Engineer: The target is pseudouridine synthase from Gammaproteobacteria, possibly just one domain: MSDVRYPALLRALQELKQQMQQQDLWSQVAPSEKALASTQPFCVDTLEFEQWLQFVMVPTFMRMMEQNLALPNQCDISPMAQHMWQQRYDTVQQQIKRIDTLISSGS

The starting antibody Fv, numbered sequentially along each chain, is: VH: EVQLLESGGGLVQPGGSLRLSCAASGFAFSLYNMAWVRQAPGKGLEWVSLLNSIEDATYYADSVKGRFTISRDNSKNTLFLQMNRLRVEDTAVYFCVRLNPFTGDPSDLWGRGTLVTVSS VL: DIQMTQSPSTLSASVGDRVTMTCRASQTIYFFLAWYQQKPGKAPKLLIYQASKLQSGIPSRFSGSGSGTEFTLTISSLQPDDVATYYCQQYYDLYTFGLGTKVEIK

Modelled complex:
Amino acid sequence: MSDVRYPALLRALQELKQQMQQQDLWSQVAPSEKALASTQPFCVDTLEFEQWLQFVMVPTFMRMMEQNLALPNQCDISPMAQHMWQQRYDTVQQQIKRIDTLISSGS
Amino acid sequence: EVQLLESGGGLVQPGGSLRLSCAASGFAFSLYNMAWVRQAPGKGLEWVSLLNSIEDATYYADSVKGRFTISRDNSKNTLFLQMNRLRVEDTAVYFCVRLNPFTGDPSDLWGRGTLVTVSS
Amino acid sequence: DIQMTQSPSTLSASVGDRVTMTCRASQTIYFFLAWYQQKPGKAPKLLIYQASKLQSGIPSRFSGSGSGTEFTLTISSLQPDDVATYYCQQYYDLYTFGLGTKVEIK
């Protein structure tokens, strides 16, 4: 059974990517597999926060939707964005908050 | 419907081996990080092992490193803990735990636990 | 290795009292702290994550605060159902649990 949040999530992820590209936060070079396998929250020991968004968060949600899998009912990424960026990249932070709200509204 | 169910605990002599299983249902098992946490009788909680869903990377507490092996079979939605060269201090209830698939936040999904007793 | 120190080890209070307990980390863990409730013979139950976020289904009388190295769990009005042992857990660098605070009714 597909999750009713899929269309809105897909749009939010596409808008996040667009905003990150406009702010030069979207990289052409992927991190190593070792860096992606970090045990720390948000891979804080091995990745910049924008790398975590691009190479961990976005692909995980995309894979869930592509495989028609249940989405989680909790998402709290905004506190990390506020910690790392404070008031920078406001349009990117707005999309992150939109994703948090969408996922945490659960079905 | 969403649940974790551990099995495979029992009584074993020091130096022996056991294999614990954790059957998962109701969620996309292969996308979640999974952990084993144990609790000795009358004691607090101690993490044992973590399996990261990206690359199936594995991590262990120093107290079990080299003796325990975490693994999973995604086709059967089952997490495993192979415990070798067991010691009396490994006596505990072992819990299977699901973690958030990307942030690393804990989830509310714990199994009921399975008791391992290491005694001569 | 990050050490977690909980205090007090035991706490007695009356029904309706405001109850607080603390958790100190040996180094900064930012906001990556969880609180659990455990009753005898049961698995731990997640109450709070990210230091202050209330888990779905948990009564609003539970709240968490703090960041860095100092954290507090508060029960605004203690109920008989709240008799349990409470554990903090850092998840910034693998996992470390505190030794627990046992809450009793006077």

Analyst: Every structure and binding effect here comes from computational prediction, with no laboratory measurement behind it.

Engineer: With H: and L: marking the binder's heavy and light chains, and target residues unprefixed, is H:p.Leu31Lys/H:p.Tyr59Leu expected to enhance or reduce affinity?

Analyst: It is expected to reduce it, so the starting design remains the reference. CDR-H1 gains a charge and CDR-H2 loses an aromatic ring, but neither design has a reliable placement on the target, so contacts cannot explain the drop.

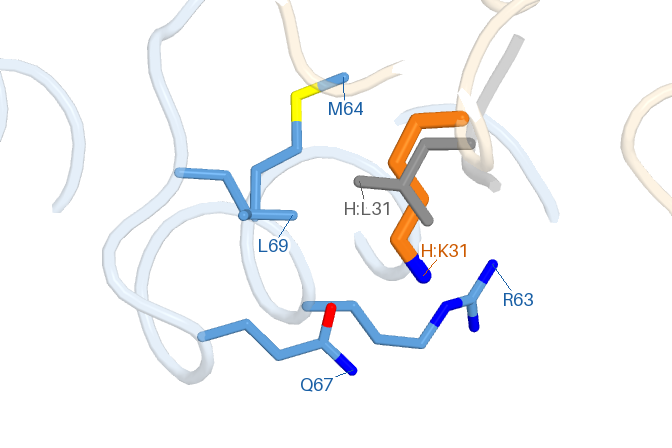
H:p.Leu31Lys near Arg63, Met64, Gln67 and Leu69, with the old side chain gray, the new one orange and target residues blue. Dashes in these pictures mark polar contacts in a single prediction; some don't hold up in repeat predictions, and the text doesn't count them.

Engineer: With H:p.Tyr32Phe/L:p.Tyr92Asp, would the complex be more or less stable?

Analyst: Less stable, by prediction. CDR-H1 loses a hydroxyl, and CDR-L3 trades a ring for a short acid. The binding position stays uncertain, and either mutation could be responsible.

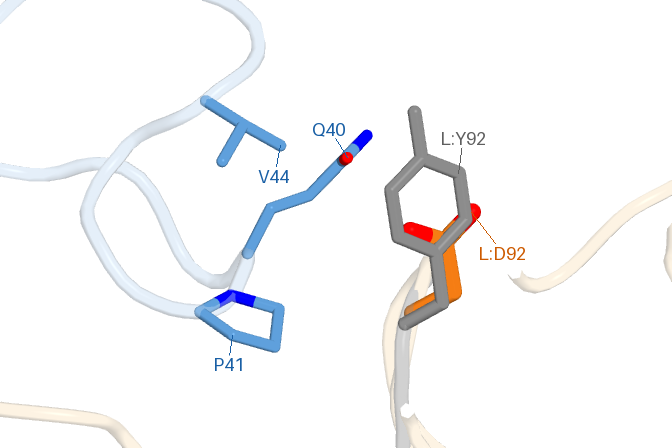
L:p.Tyr92Asp with the target's Gln40, Pro41 and Val44.

Engineer: Does H:p.Leu31Phe/L:p.Tyr92Trp bind less well than the reference?

Analyst: Yes, it is predicted to bind less well. Both side chains grow and offer more aromatic surface, yet no dependable interface emerges.

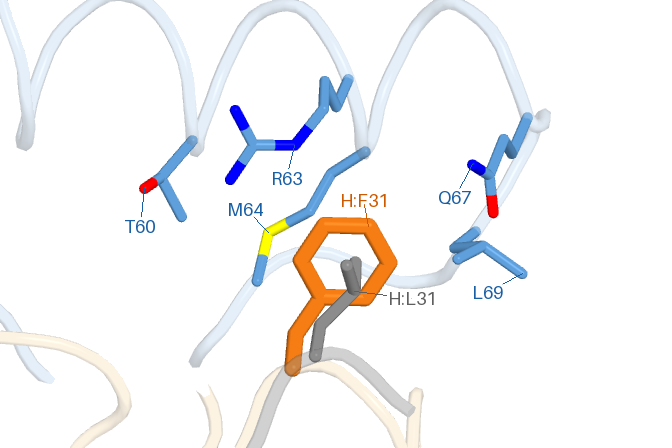
H:p.Leu31Phe beside Thr60, Arg63, Met64, Gln67 and Leu69.

Engineer: Should H:p.Asn52Asp/L:p.Tyr92His raise or lower affinity?

Analyst: The prediction is lower. In CDR-H2, aspartate keeps asparagine's shape but replaces its hydrogen bond donor with a negative charge, while CDR-L3 gets a smaller, more polar ring. There are still no trustworthy contacts to interpret.

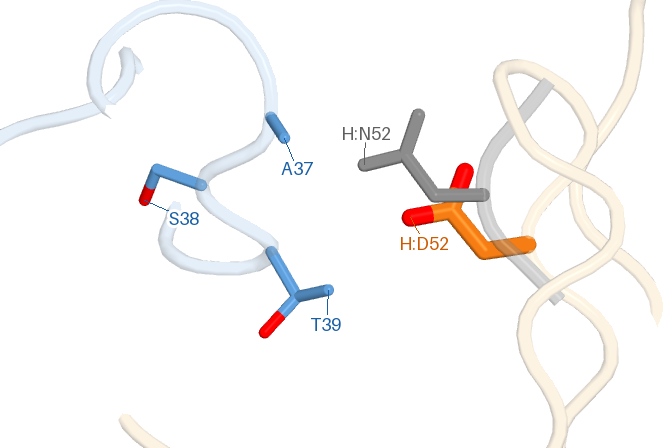
H:p.Asn52Asp next to Ala37, Ser38 and Thr39.

Engineer: What would H:p.Tyr32Arg/L:p.Phe32Arg do to the stability of the complex?

Analyst: It comes out less stable in the model. Aromatic residues in CDR-H1 and CDR-L1 become flexible cations, and the antibody still finds no definite site.

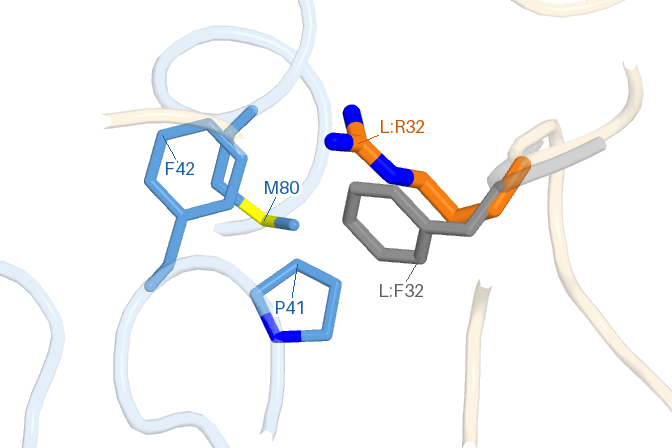
L:p.Phe32Arg with Pro41, Phe42 and Met80.

Engineer: Is L:p.Phe32Leu/L:p.Tyr92Phe a weaker binder than the reference?

Analyst: Yes, it is predicted to be weaker. Both positions stay hydrophobic, one losing its ring and the other its hydroxyl. The placement is too doubtful to suggest a cause.

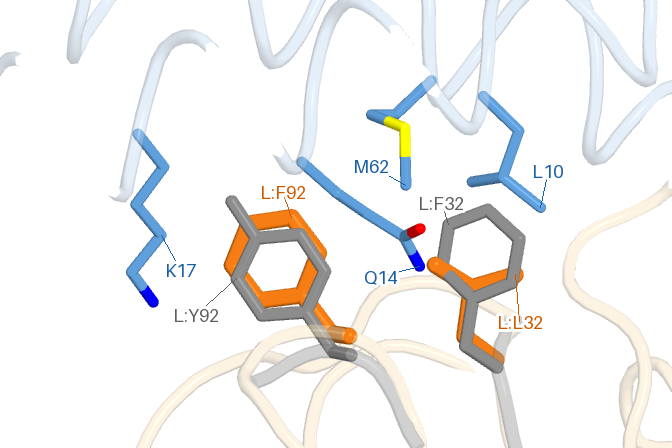
L:p.Phe32Leu/L:p.Tyr92Phe, with the old binder overlaid on the new pose near Leu10, Gln14, Lys17 and Met62.

Engineer: Is H:p.Ala57Val/L:p.Gln50Lys expected to enhance or reduce affinity?

Analyst: To reduce it, in the prediction, so the starting design stands. It adds branching in CDR-H2 and a positive charge in CDR-L2, again without a settled interface to explain the result.

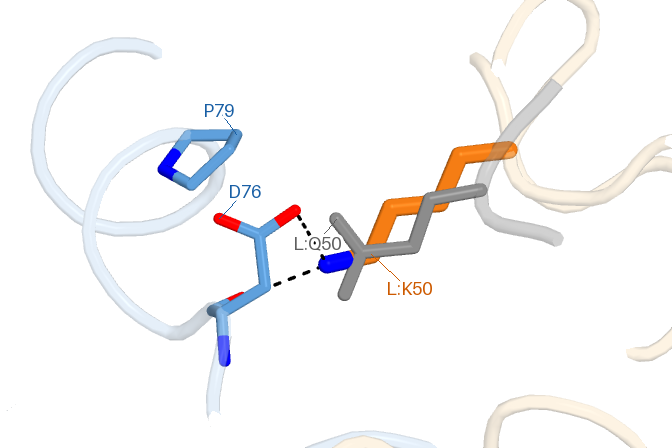
L:p.Gln50Lys near Asp76 and Pro79.

Engineer: If H:p.Glu55Ala/L:p.Lys53His went in, would the complex be more or less stable?

Analyst: More stable, as modelled, and this mutant becomes the reference. The antibody now takes a definite position, with H:Ala55 in CDR-H2 resting against Ala37 and L:His53 in CDR-L2 against Pro79. Both partners are small and nonpolar, so they plausibly suit these residues better than long, charged ones. The mutations arrive together, so neither can take the credit alone.

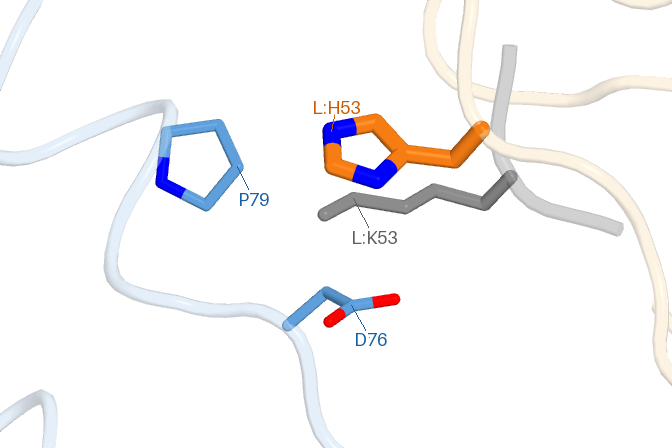
L:p.Lys53His beside Asp76 and Pro79.

Engineer: Does H:p.Thr103Pro/H:p.Gly104Glu bind less well than this reference?

Analyst: Yes, predicted binding is weaker, and the placement becomes uncertain again. In the reference's CDR-H3, H:Thr103 forms a backbone hydrogen bond with Phe42 and lies against Phe42 and Trp52, while H:Gly104 grazes Pro41. Proline restricts the backbone and has no amide hydrogen to donate, and glutamate brings bulk and charge toward a nonpolar patch. Either might unsettle the loop.

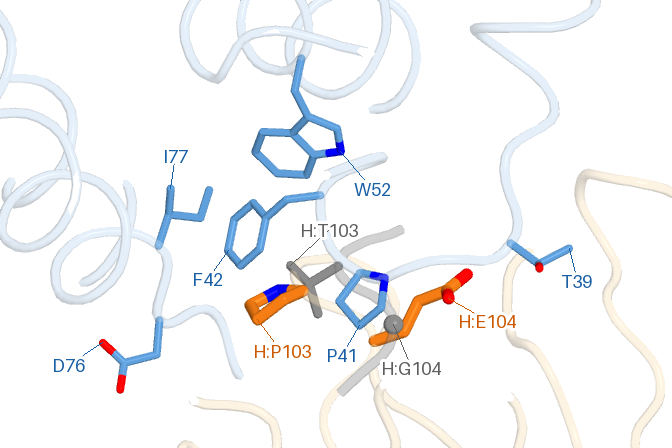
H:p.Thr103Pro/H:p.Gly104Glu among Thr39, Pro41, Phe42, Trp52, Asp76 and Ile77.

Engineer: Would H:p.Asn52Gln/H:p.Asp105Asn enhance or reduce affinity?

Analyst: A large enhancement is expected, and both mutations carry forward. H:Gln52 keeps asparagine's hydrogen bonds to the backbone of Ala37 and Ser38, and also reaches Thr39. H:Asp105 had no consistent partner, whereas H:Asn105 brushes Thr39, Gln40 and Pro41. The longer amide may fit better, and a neutral residue may be easier to bring near that uncharged loop.

The wider interface shifts too. H:Ala28 meets Met64, H:Ile54 meets Ala37, and H:Ala55 moves from Ala37 to Glu33. H:Phe102 leaves Trp52, and H:Thr103 loses its backbone bond with Phe42, so the gain may reflect a general reseating.

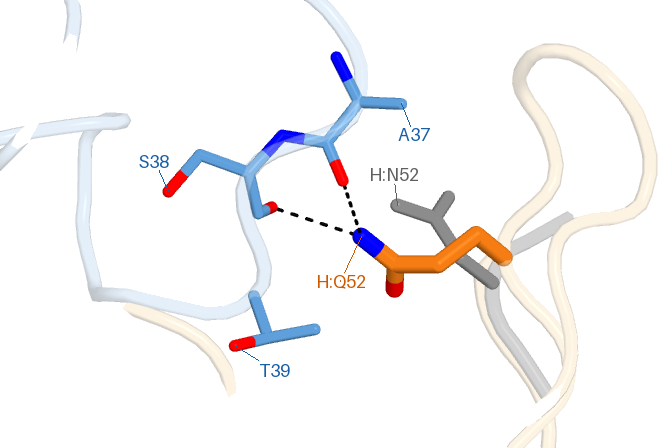
H:p.Asn52Gln with Ala37, Ser38 and Thr39.

Engineer: Would H:p.Ala55Arg/L:p.Ser56Asn make the complex more or less stable?

Analyst: It is computed to be about equally stable, so the reference stays. H:Arg55 lies against Glu33 as alanine did, with no salt bridge evident. In CDR-L2, L:Asn56 keeps the backbone bond to Gln74 and trades serine's bond to Ser107 for bonds to the Gln74 side chain and the backbone of Asn73 and Ser104. It and L:Gln55 also press against Gln74. The added polar contacts may do little more than replace bonds to water.

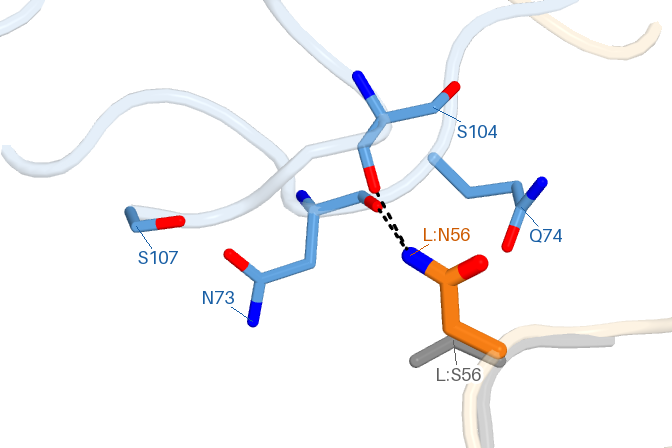
L:p.Ser56Asn near Asn73, Gln74, Ser104 and Ser107.

Engineer: Does H:p.Pro101Ile/H:p.Gly104Leu bind less well than the reference?

Analyst: Yes, far less well by prediction. The original proline and glycine only skim the target around Pro41, Phe42 and Trp52. H:Ile101 now contacts Thr60 and H:Leu104 contacts Phe42, while L:Phe32 reaches Met80 and L:Tyr92 gains a hydrogen bond to Gln40. However, H:Leu50 and H:Gln52 lose Thr39, and H:Thr103 loses Asp76. Proline and glycine probably shape CDR-H3, and bulkier replacements may displace their neighbours.

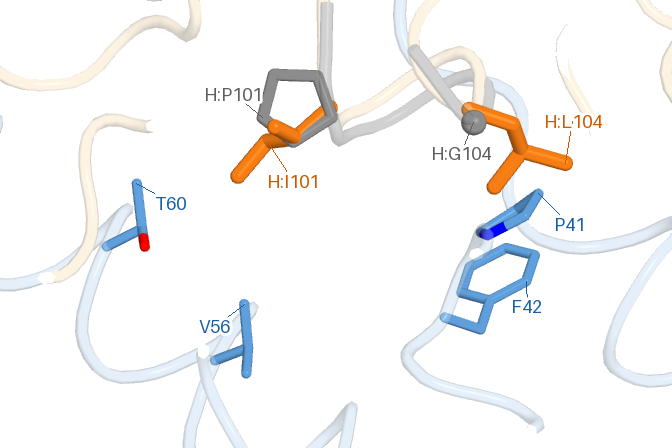
H:p.Pro101Ile/H:p.Gly104Leu with Pro41, Phe42, Val56 and Thr60.

Engineer: Is H:p.Asp108Glu/L:p.Asp93Leu expected to raise or lower affinity?

Analyst: It is expected to raise it, making this the new reference. H:Glu108 in CDR-H3 just reaches Gln74, where aspartate had no regular contact. In CDR-L3, L:Leu93 lies against Gln40, which aspartate only grazed. H:Gln52 shifts its packing from Thr39 to Ala37, and H:Ala28 loses Leu69. Leucine may cover the nonpolar part of Gln40 without the cost of burying a charge, though its contribution is not isolated.

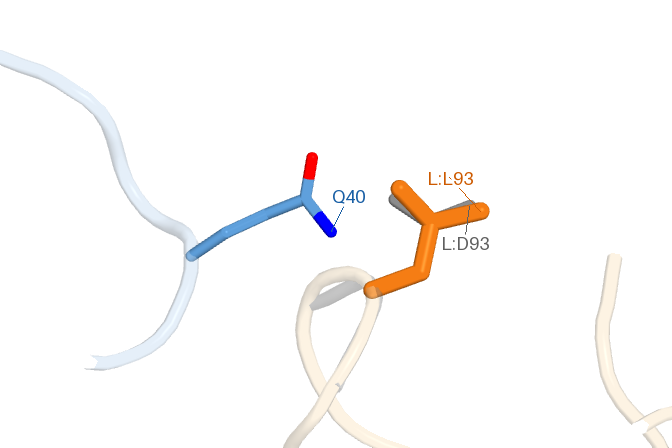
L:p.Asp93Leu beside Gln40.

Engineer: With L:p.Tyr49Gln/L:p.Tyr92Asn, is the complex more or less stable?

Analyst: About equally stable in the model, so neither is kept. The framework residue L:Tyr49 lies against Gln74 and Asp76 and hydrogen bonds to both, whereas glutamine retains only the bond to Asp76. L:Asn92 bonds to Gln40 through its side chain, where tyrosine used its backbone. New contacts of L:Gln50 with Pro79, L:His53 with Asp76 and H:Ala28 with Gln67 may offset the loss.

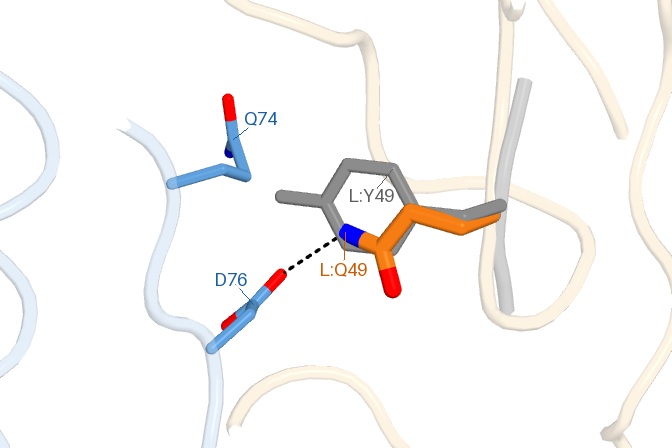
L:p.Tyr49Gln with Gln74 and Asp76.

Engineer: Is H:p.Gln52Ile/H:p.Phe102Leu a weaker binder than the reference?

Analyst: Yes, it is predicted to be weaker. H:Ile52 touches Ala37 and Thr39 but cannot make glutamine's hydrogen bonds. H:Leu102 keeps Phe61, Pro72, Cys75 and the backbone bond with Asp76, but loses phenylalanine's contacts with Met57, Thr60 and Met64, suggesting an underfilled pocket. L:Ser56 also loses its backbone bond to Gln74. Either mutation could account for the decline.

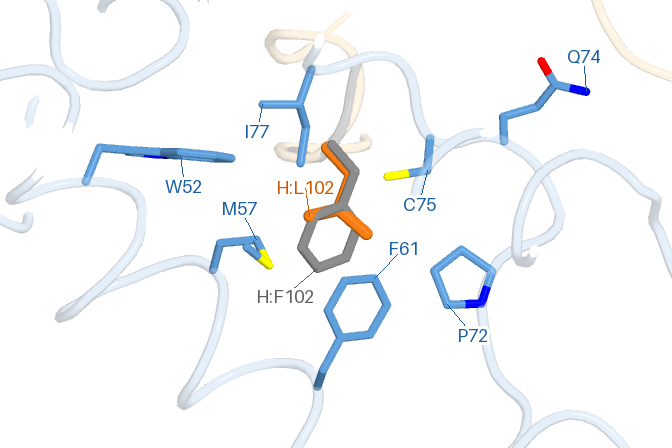
H:p.Phe102Leu among Trp52, Met57, Phe61, Pro72, Gln74, Cys75 and Ile77.

Engineer: Would H:p.Ala28Gly/L:p.Tyr30Glu enhance or reduce affinity?

Analyst: Neither is expected, and the reference is unchanged. In CDR-H1, H:Gly28 gives up alanine's contact with Met64 and only skims Leu69. In CDR-L1, L:Glu30 grazes His83, as tyrosine did. L:Tyr91 gains Pro41, while H:Gln52 loses its packing against Ala37. Both mutated positions appear to be tolerant sites on the rim.

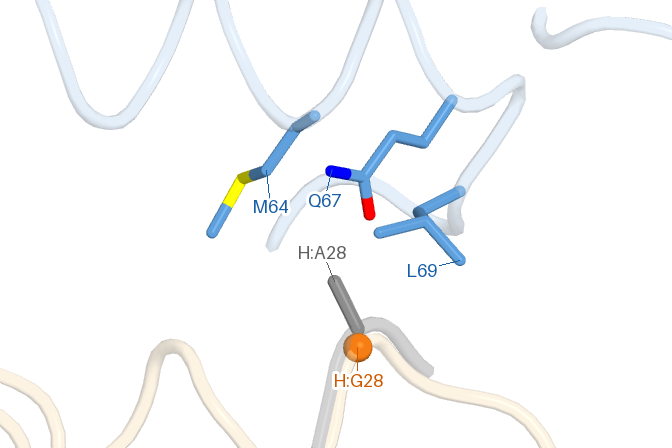
H:p.Ala28Gly near Met64, Gln67 and Leu69.

Engineer: Which design is best overall?

Analyst: The one carrying H:p.Asn52Gln/H:p.Glu55Ala/H:p.Asp105Asn/H:p.Asp108Glu/L:p.Lys53His/L:p.Asp93Leu, which has a confidently modelled interface and is predicted to bind far better than the start: VH: EVQLLESGGGLVQPGGSLRLSCAASGFAFSLYNMAWVRQAPGKGLEWVSLLQSIADATYYADSVKGRFTISRDNSKNTLFLQMNRLRVEDTAVYFCVRLNPFTGNPSELWGRGTLVTVSS VL: DIQMTQSPSTLSASVGDRVTMTCRASQTIYFFLAWYQQKPGKAPKLLIYQASHLQSGIPSRFSGSGSGTEFTLTISSLQPDDVATYYCQQYYLLYTFGLGTKVEIK

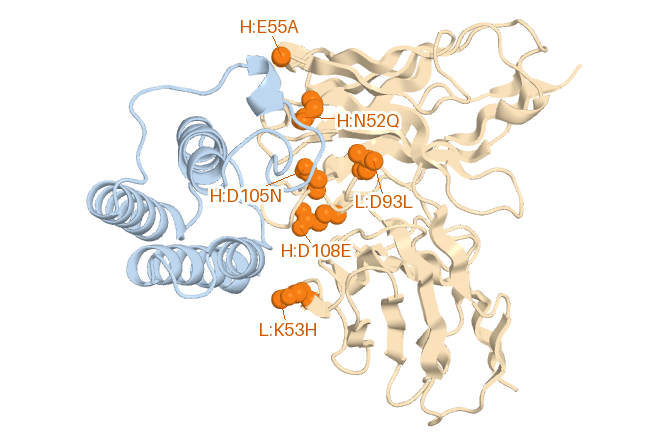
The whole final complex, with the target pale blue, the binder pale orange and side chains that differ from the start as orange spheres.

Engineer: What does this target want from a binder?

Analyst: The predictions favor a large aromatic residue like H:Phe102 in the pocket formed by Met57, Thr60, Phe61, Met64, Pro72 and Cys75, with its backbone bonded to Asp76 and its loop retaining H:Pro101, H:Thr103 and H:Gly104. Hydrophobic side chains surround it, with H:Leu31 and H:Tyr32 on Met64, L:Phe31 on Pro79, Met80 and His83, and L:Phe32 on Pro41 and Phe42.

Along Leu36 to Gln40, they favor a neutral hydrogen bond donor, H:Gln52, facing the exposed backbone, with H:Leu50, H:Ile54, H:Tyr59, L:Leu93 and L:Leu94 supplying nonpolar cover. Gln74 and Asp76 take polar partners, including H:Asn100, L:Tyr49, L:Gln50, L:His53 and L:Ser56.

They argue against acids facing the stretch from Glu33 to Pro41, since every improving mutant removes one there, and against adding bulk at H:Gly104, shrinking H:Phe102 or losing the donor at H:Gln52. Extra contacts alone do not ensure better predicted binding. Because all the mutations come in pairs, these preferences for individual positions remain inferences.